# Substitutions in a minibinder against pyridoxamine 5'-phosphate oxidase

The target is pyridoxamine 5'-phosphate oxidase from Actinopolymorpha.

Target sequence: MYDSGTLESLSQAECRHLLRETRIGRFVFWDRTHFAVHPVRYICEDDARILFRTENGAKVEAGSQHRDVSVEIDHIDPINGHGWSVVASGPAGHITDPYQVEHVLSELPQPWASDAGREVVCVYVDFLEGRRFQAPAFLP

Starting binder sequence: SKALAERLAQAKKAKAGAKKPPTVIVYPDGSIKIWFDPDDMDPNNEDDRKRHFAVVVEVVREVLPFAQ

The two are predicted to dock like this:
Amino acid sequence: MYDSGTLESLSQAECRHLLRETRIGRFVFWDRTHFAVHPVRYICEDDARILFRTENGAKVEAGSQHRDVSVEIDHIDPINGHGWSVVASGPAGHITDPYQVEHVLSELPQPWASDAGREVVCVYVDFLEGRRFQAPAFLP
Amino acid sequence: SKALAERLAQAKKAKAGAKKPPTVIVYPDGSIKIWFDPDDMDPNNEDDRKRHFAVVVEVVREVLPFAQ
């Protein structure tokens, strides 16, 4: 539940726009024994699926087990502290069809060296919510 | 860093109503692992896991954007 000083809900259209225009998010998932938050470079397909590549077995397992997951994206203006946050949530998937995998890999941005695997994980977006906020206080 | 892990642990403890701070490890690649004390979250109890998952998501959206 979001409870900062200045709060405004983003429309669904704005959330989808931000999701399409952003390329780095935080993938939040349960990893058998602990919660994990991993940065991922992703694309959003058809306003319905978030897709990223990985070599990390725990992310792949979240996909193959269809676990409920989230991707959080945000932006904070470094000068004035204004910003927004969007959370996209739903079941994960593991894309295994070779033709789909090659298509997705061709559209994904250059991976970070630490996550250059060729396994494709997706999130089917069932829930999308965004907030716009201002940093709590500007003191002269 | 240790400062970020400490802020995350305090935020998660407060949001979950936990008695003990969770263990938080922040890795150089920006990934984070979080364990709650079993007395505060039973990892085999689905309702406990769901409640704490929602807390973790909320903390991510409240704390990490401002941890600059």

All structures here are computed, and every effect on binding is an estimate from them that no experiment has tested.

Round 1. The binder substitutions I34V+V57I rank about level with the starting design, which is kept. Binder position 34, on the second strand, hydrogen bonds to target F35 through the backbone, and valine does this just as isoleucine does. On the binder's second helix, the longer I57 still touches target V87 and also reaches V28, while binder R61 loses its contact with target V87. These small gains and losses may cancel.

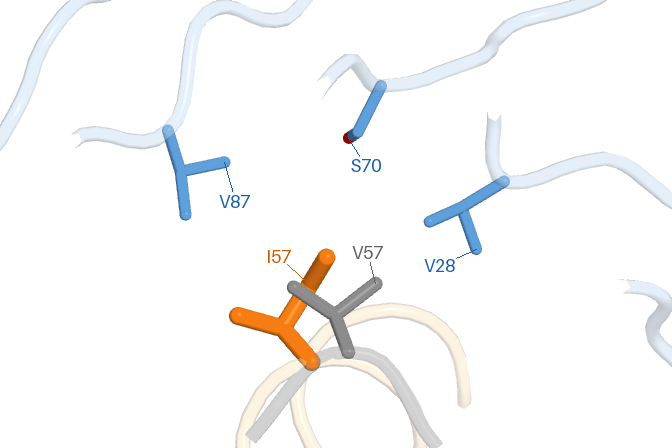
V57I beside target V28, S70 and V87, with the old side chain in gray, the new one in orange and target residues in blue. Throughout, dashed lines are the polar contacts of just the one model drawn; the text goes by what most predictions agree on, which may be fewer bonds.

Round 2. With H52N+E62S, predicted binding is weaker, and the pair is dropped. H52, on the binder's second helix, rests against the ring of target F35, a contact that the smaller asparagine does not maintain. Position 62 of the same helix has no lasting contact with the target as either glutamate or serine. Loss of the histidine ring is the likelier cause, though the two changes are not separated.

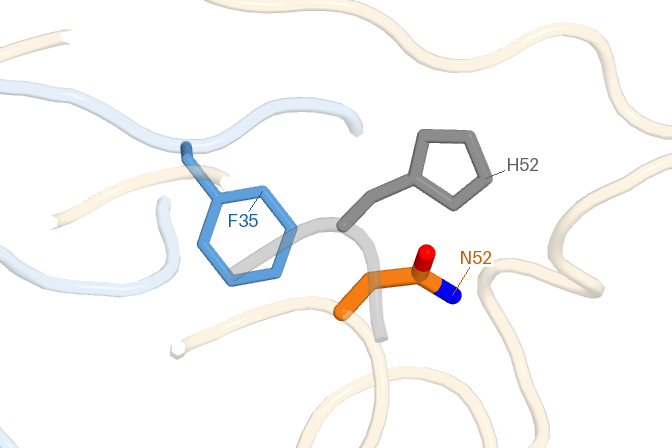
H52N next to target F35.

Round 3. F53I+F66Q leaves the ranking essentially unchanged, so the starting design stays. Binder F53 spreads from the second helix across target V28, F29, F35, V69 and S70, whereas isoleucine meets only F35 and D68. At the end of that helix, Q66 gives up the contacts F66 makes with target I76 and F133. Binder V56 picks up target V28 and binder K50 picks up target D68, which may partly compensate.

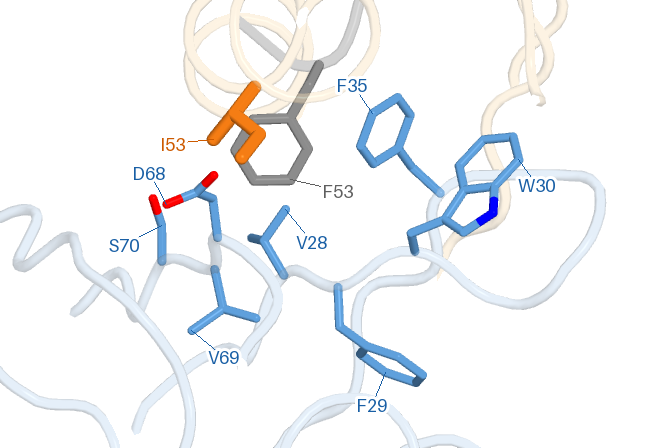
F53I among target V28, F29, F35, D68, V69 and S70.

Round 4. V60P+E62R ranks far lower and is discarded. Binder V60 normally sits against target V37 and E72, while binder E62 holds no steady contact. The variant cannot be placed reliably on the target, so its contacts are unknown. Proline lacks the backbone NH that a helix needs, making distortion of the second helix a reasonable guess, but the charge reversal could also contribute.

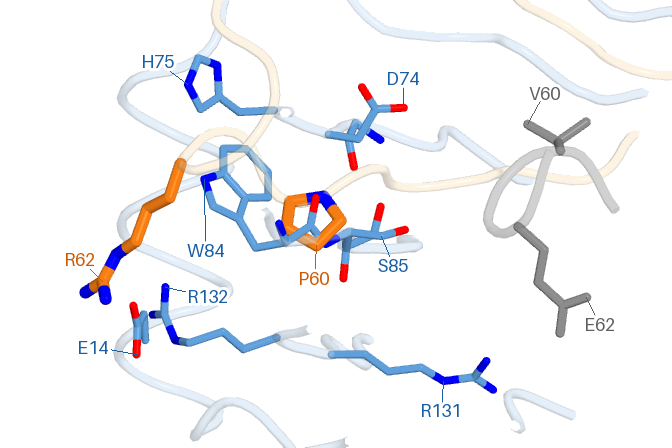
V60P+E62R overlaid on the earlier design's pose, with target residues including D74, S85 and R131.

Round 5. The calculation strongly disfavors E58M+V60N, and neither substitution is kept. Binder E58 forms a salt bridge with target R131; methionine cannot, and only grazes target M1. Binder R61 also stops packing against that arginine. Binder N60 keeps target V37 but loses E72, and it puts a polar amide against a hydrophobic side chain. Either the lost charge pair or the mismatched polarity could account for the drop.

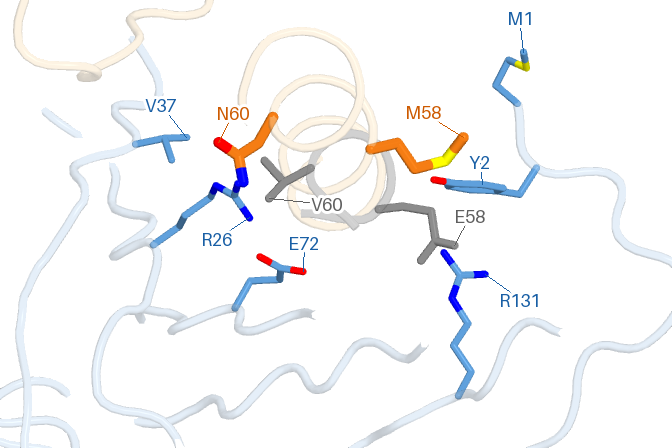
E58M+V60N with target M1, R26, V37, E72 and R131.

Round 6. Predicted binding is much weaker for I32V+F36E, which is set aside. On the binder's second strand, I32 both pairs with the backbone of target V37 and packs against it, and F36 in the following loop lies on target F35. No dependable arrangement of the complex emerges for the variant. Replacing an aromatic contact with a carboxylate looks the harsher change, although trimming I32 may cost something too.

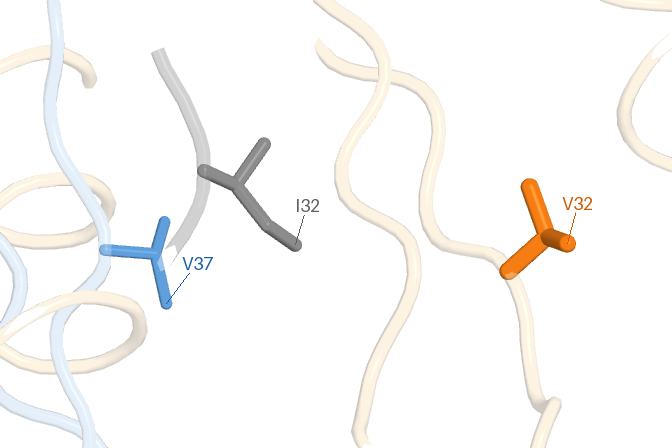
I32V near target V37, with the variant superimposed on the earlier design's pose.

Round 7. S31T+K33N is neither favored nor disfavored, and the starting design remains the best design so far. Both positions lie on the binder's second strand and keep their partners, target H38 for residue 31 and target H34 for residue 33. These sites appear to accept other polar side chains, and the lysine's positive charge seems dispensable.

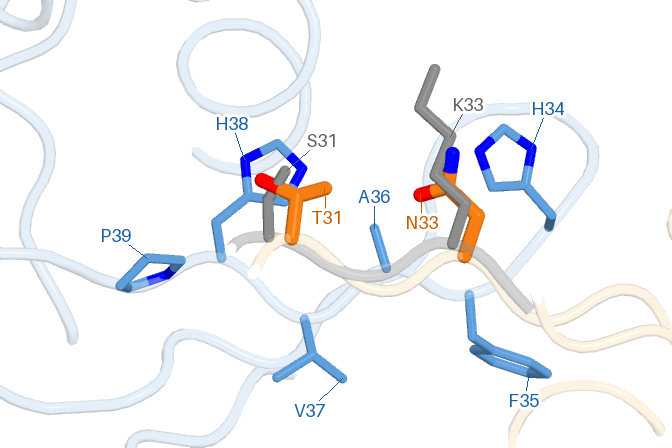
S31T+K33N along the target segment from H34 to P39.

Round 8. V60I ranks higher and becomes the best design so far. The binder's isoleucine touches the same target residues as the valine, V37 and E72, so its extra carbon probably fills the space between helix and target more snugly. Elsewhere, binder K50 and F53 gain contact with target D68, binder E46 comes near that like charge, and binder R61 leaves target V87. Whatever these shifts contribute, the gain traces to this single substitution.

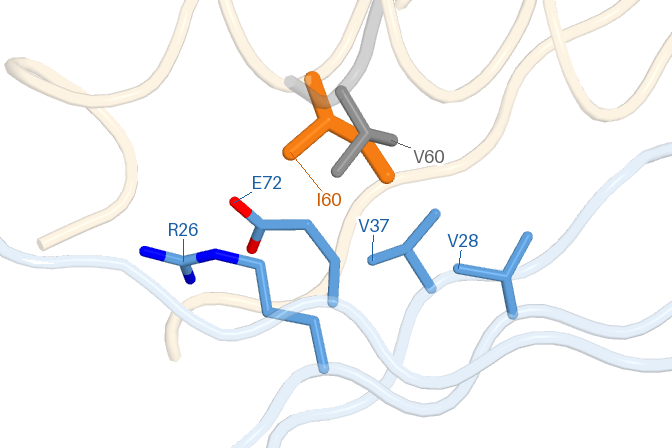
V60I with target R26, V28, V37 and E72.

Round 9. K33E+W35F ranks far worse than the V60I design and is not adopted. Both binder strand residues still lie against target H34, and the glutamate even adds a hydrogen bond to it. Farther away, binder K50, R61 and L64 lose target D68, F133 and I76, respectively, while other helix contacts form. The local contacts do not explain so large a drop or show which substitution is responsible.

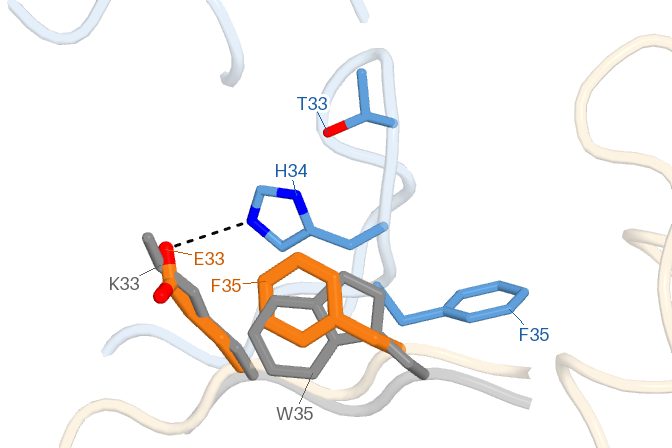
Binder K33E+W35F beside target T33, H34 and F35.

Round 10. F36Y+L64P gives much weaker predicted binding, so the V60I design stands. The tyrosine preserves the binder loop's contact with target F35. Late in the second helix, however, L64 touches target D74 and I76 in the current model, whereas proline only brushes target R26. A proline directly before binder P65 may deform the end of the helix as well as remove packing, though a cost from the tyrosine hydroxyl cannot be excluded.

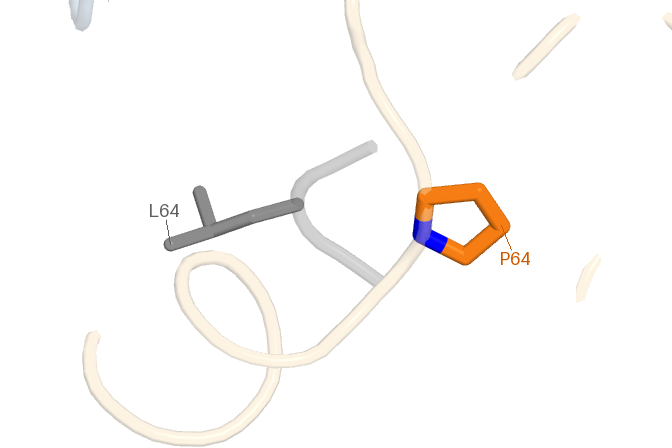
L64P with the old binder superimposed on the new pose and no target residue near enough to draw.

Round 11. The calculation favors K12L+V57A, and both join V60I in the best design so far. Binder position 12, in the first helix, has no persistent target contact before or after. Binder A57 only skims target S70 and V87, where valine packed against V87, but binder F53, R61 and L64 gain target S70, V87 and R26, respectively. Leucine and alanine both suit helices, so a steadier fold or a reseated helix is plausible, with neither substitution isolated.

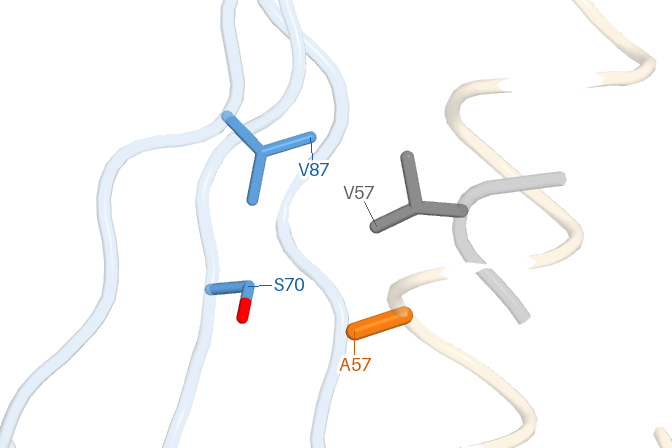
V57A facing target S70 and V87.

Round 12. F53Y+L64F ranks lower and is left behind. Binder Y53 retains the phenylalanine's neighbors and adds hydrogen bonds to the backbone of target V69 and S70 and to the S70 side chain. Binder F64 leans on target R26, as leucine does. The contacts alone do not account for the decline; perhaps burying the hydroxyl costs more than its bonds repay, or the ring at 64 fits less well.

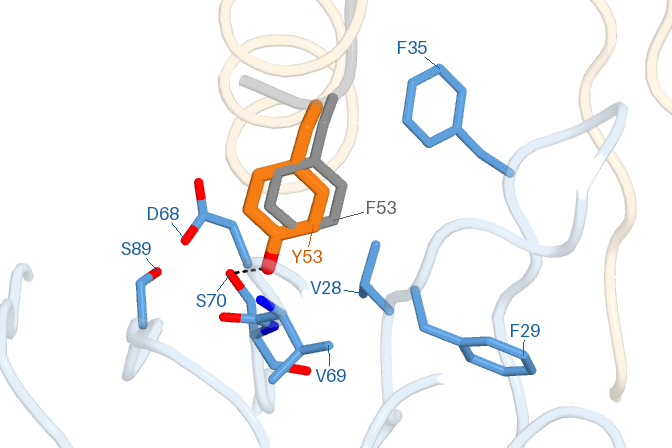
F53Y surrounded by target V28, F35, D68, V69 and S70.

Round 13. For I34Y+H52F, predicted binding is far weaker, and the pair is rejected. Binder Y34 keeps the backbone bond to target F35 and adds packing against target F35 and V37, while binder F52 takes over the histidine's contact with target F35. No lost contact explains the result. Two larger rings converging on the same target residue may crowd the space between the binder's strand and helix.

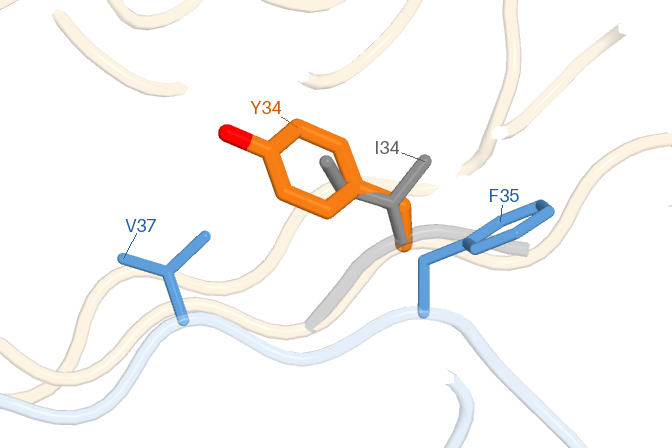
I34Y against target F35 and V37.

Round 14. P28D makes no appreciable difference to the ranking and is not carried forward. The position lies in the binder loop before the second strand, and neither residue engages the target steadily. The loop apparently tolerates both a negative charge and the loss of proline's rigidity.

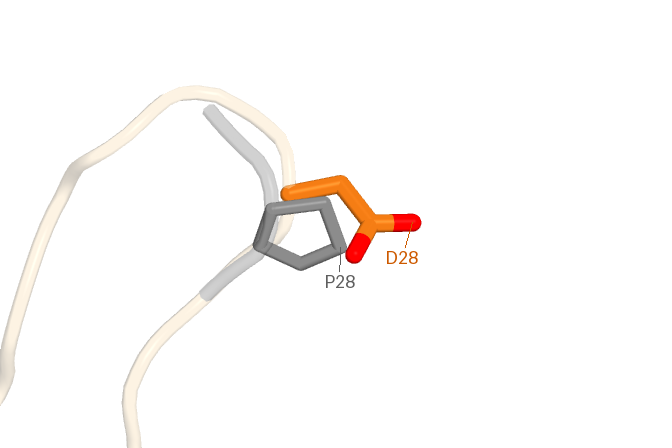
P28D, with no target residue close enough to be shown.

Round 15. I34E+I60Y is heavily disfavored, leaving the best design so far unchanged. Binder I34 pairs with the backbone of target F35, and binder I60 fits against target V37 and E72. The variant's placement is too uncertain to read contacts from. Glutamate suits a strand less well than isoleucine, and tyrosine may be too bulky at 60, so either could upset the fit.

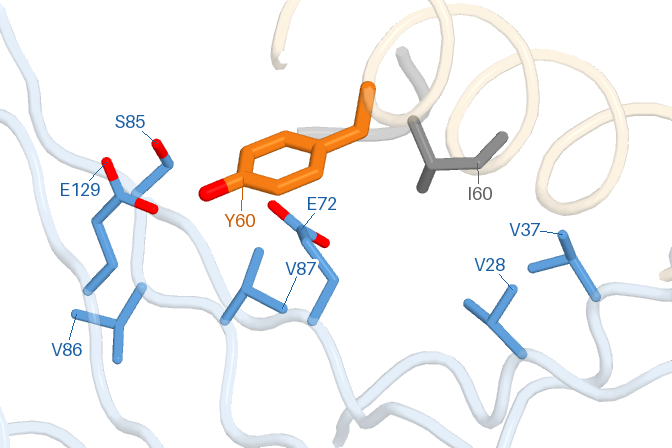
I60Y with target residues including V28, V37, E72 and V87.

Round 16. I34K+R49H ranks much lower and is dropped. Along with the strand residue, it changes binder R49, which lies against target W30 from the second helix. Again the model offers no trustworthy placement. Both charges at binder position 34 have now accompanied large losses, suggesting a need for a nonpolar side chain, though each came with a second substitution.

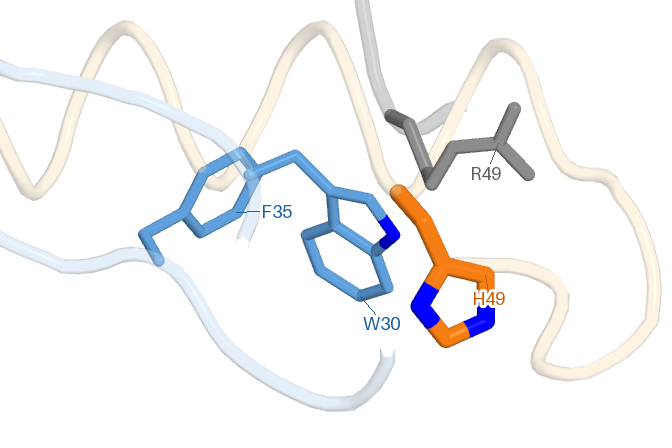
R49H near target W30 and F35, with the variant overlaid on the earlier design's pose.

Round 17. With F36A+L64F, predicted binding is much weaker, and neither is retained. Alanine at binder position 36 no longer reaches target F35. Binder F64 stays on target R26, while binder F66 loses target I76 and binder Q68 gains a hydrogen bond to target D74. L64F also appears in the milder loss of round 12, so removal of the F36 ring probably adds to the damage here.

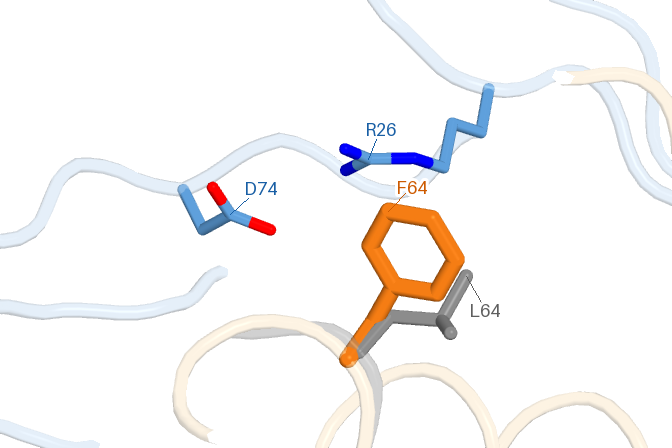
L64F beside target R26 and D74.

Round 18. K33E+A57V ranks better and becomes the best design so far. Binder E33 lies against target H34 as lysine does, and the restored V57 packs against target V28, S70 and V87, where alanine makes only glancing contact. Binder W35 and F53 gain target T33 and F29, respectively, and binder R61 replaces I60 against target E72. Fuller packing may help, but the two substitutions share the credit. Since K33E is acceptable here, suspicion for round 9 shifts toward W35F, although the backgrounds differ at binder position 12.

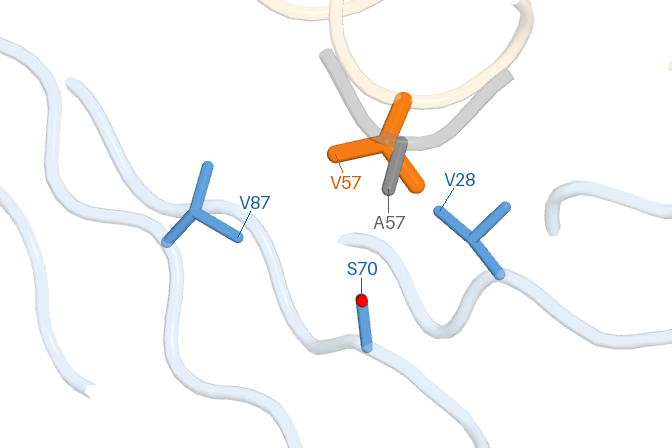
A57V with target V28, S70 and V87.

Round 19. W35Y+F53H ranks about the same and is not taken up. Binder Y35 keeps target H34 but lets go of T33. Binder H53 still covers target V28, F35 and V69, loses F29, and hydrogen bonds to S70. That bond may offset the reduced packing and the loss of a hydrogen bond from binder R61 to the backbone of target E129.

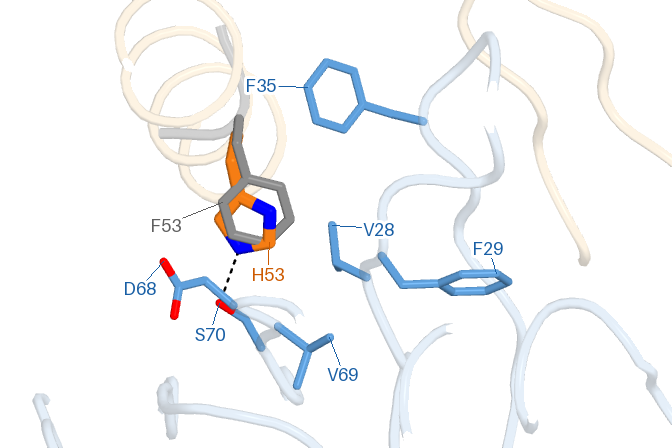
F53H among target V28, F29, F35, V69 and S70.

The best design overall comes from round 18. It carries K12L+K33E+V60I, with position 57 back at valine, and ranks far higher than the start, with a confidently predicted interface.

Final binder sequence: SKALAERLAQALKAKAGAKKPPTVIVYPDGSIEIWFDPDDMDPNNEDDRKRHFAVVVEVIREVLPFAQ

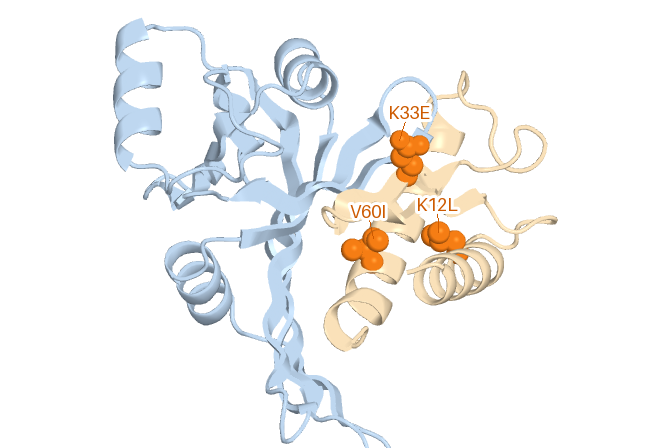
The whole final complex, with the target in pale blue, the binder in pale orange and side chains that differ from the start as orange spheres.

Against this target, the predictions favor a binder that pairs a strand with the target's sheet and lays a helix over the adjoining surface. Binder I32 and I34 supply the backbone bonds to target V37 and F35. Position 34 appears to want a compact, branched, nonpolar side chain, since variants with a charge or tyrosine there rank far lower. Positions 31 and 33 accept polar residues beside target H38 and H34. Around target F35 and W30, the favored designs keep binder F36, M41, P43, R49, H52 and V56, with the rings at 36 and 52 looking especially worth preserving. At binder position 35, tryptophan is the safest choice, tyrosine seems tolerated and phenylalanine is suspect.

On the helix, the clearest preference is for isoleucine at 60, against target V37, the only gain isolated by a single substitution. Binder position 57 accommodates alanine, valine or isoleucine over target V87. Phenylalanine at 53 covers a broad patch, and variants with isoleucine or histidine hold level. The favored designs also retain the salt bridges from binder E58 to target R131 and from binder R61 to target E129, along with binder L64 against target R26. Binder L12 may help from outside the interface.

With the caution that most substitutions come in pairs, the predictions argue against new prolines in the contact helix, polar or bulky residues at 60, phenylalanine at 64 and charges at hydrophobic sites. They favor a close fit over simply adding contacts, since variants with extra hydrogen bonds or larger rings can still rank lower.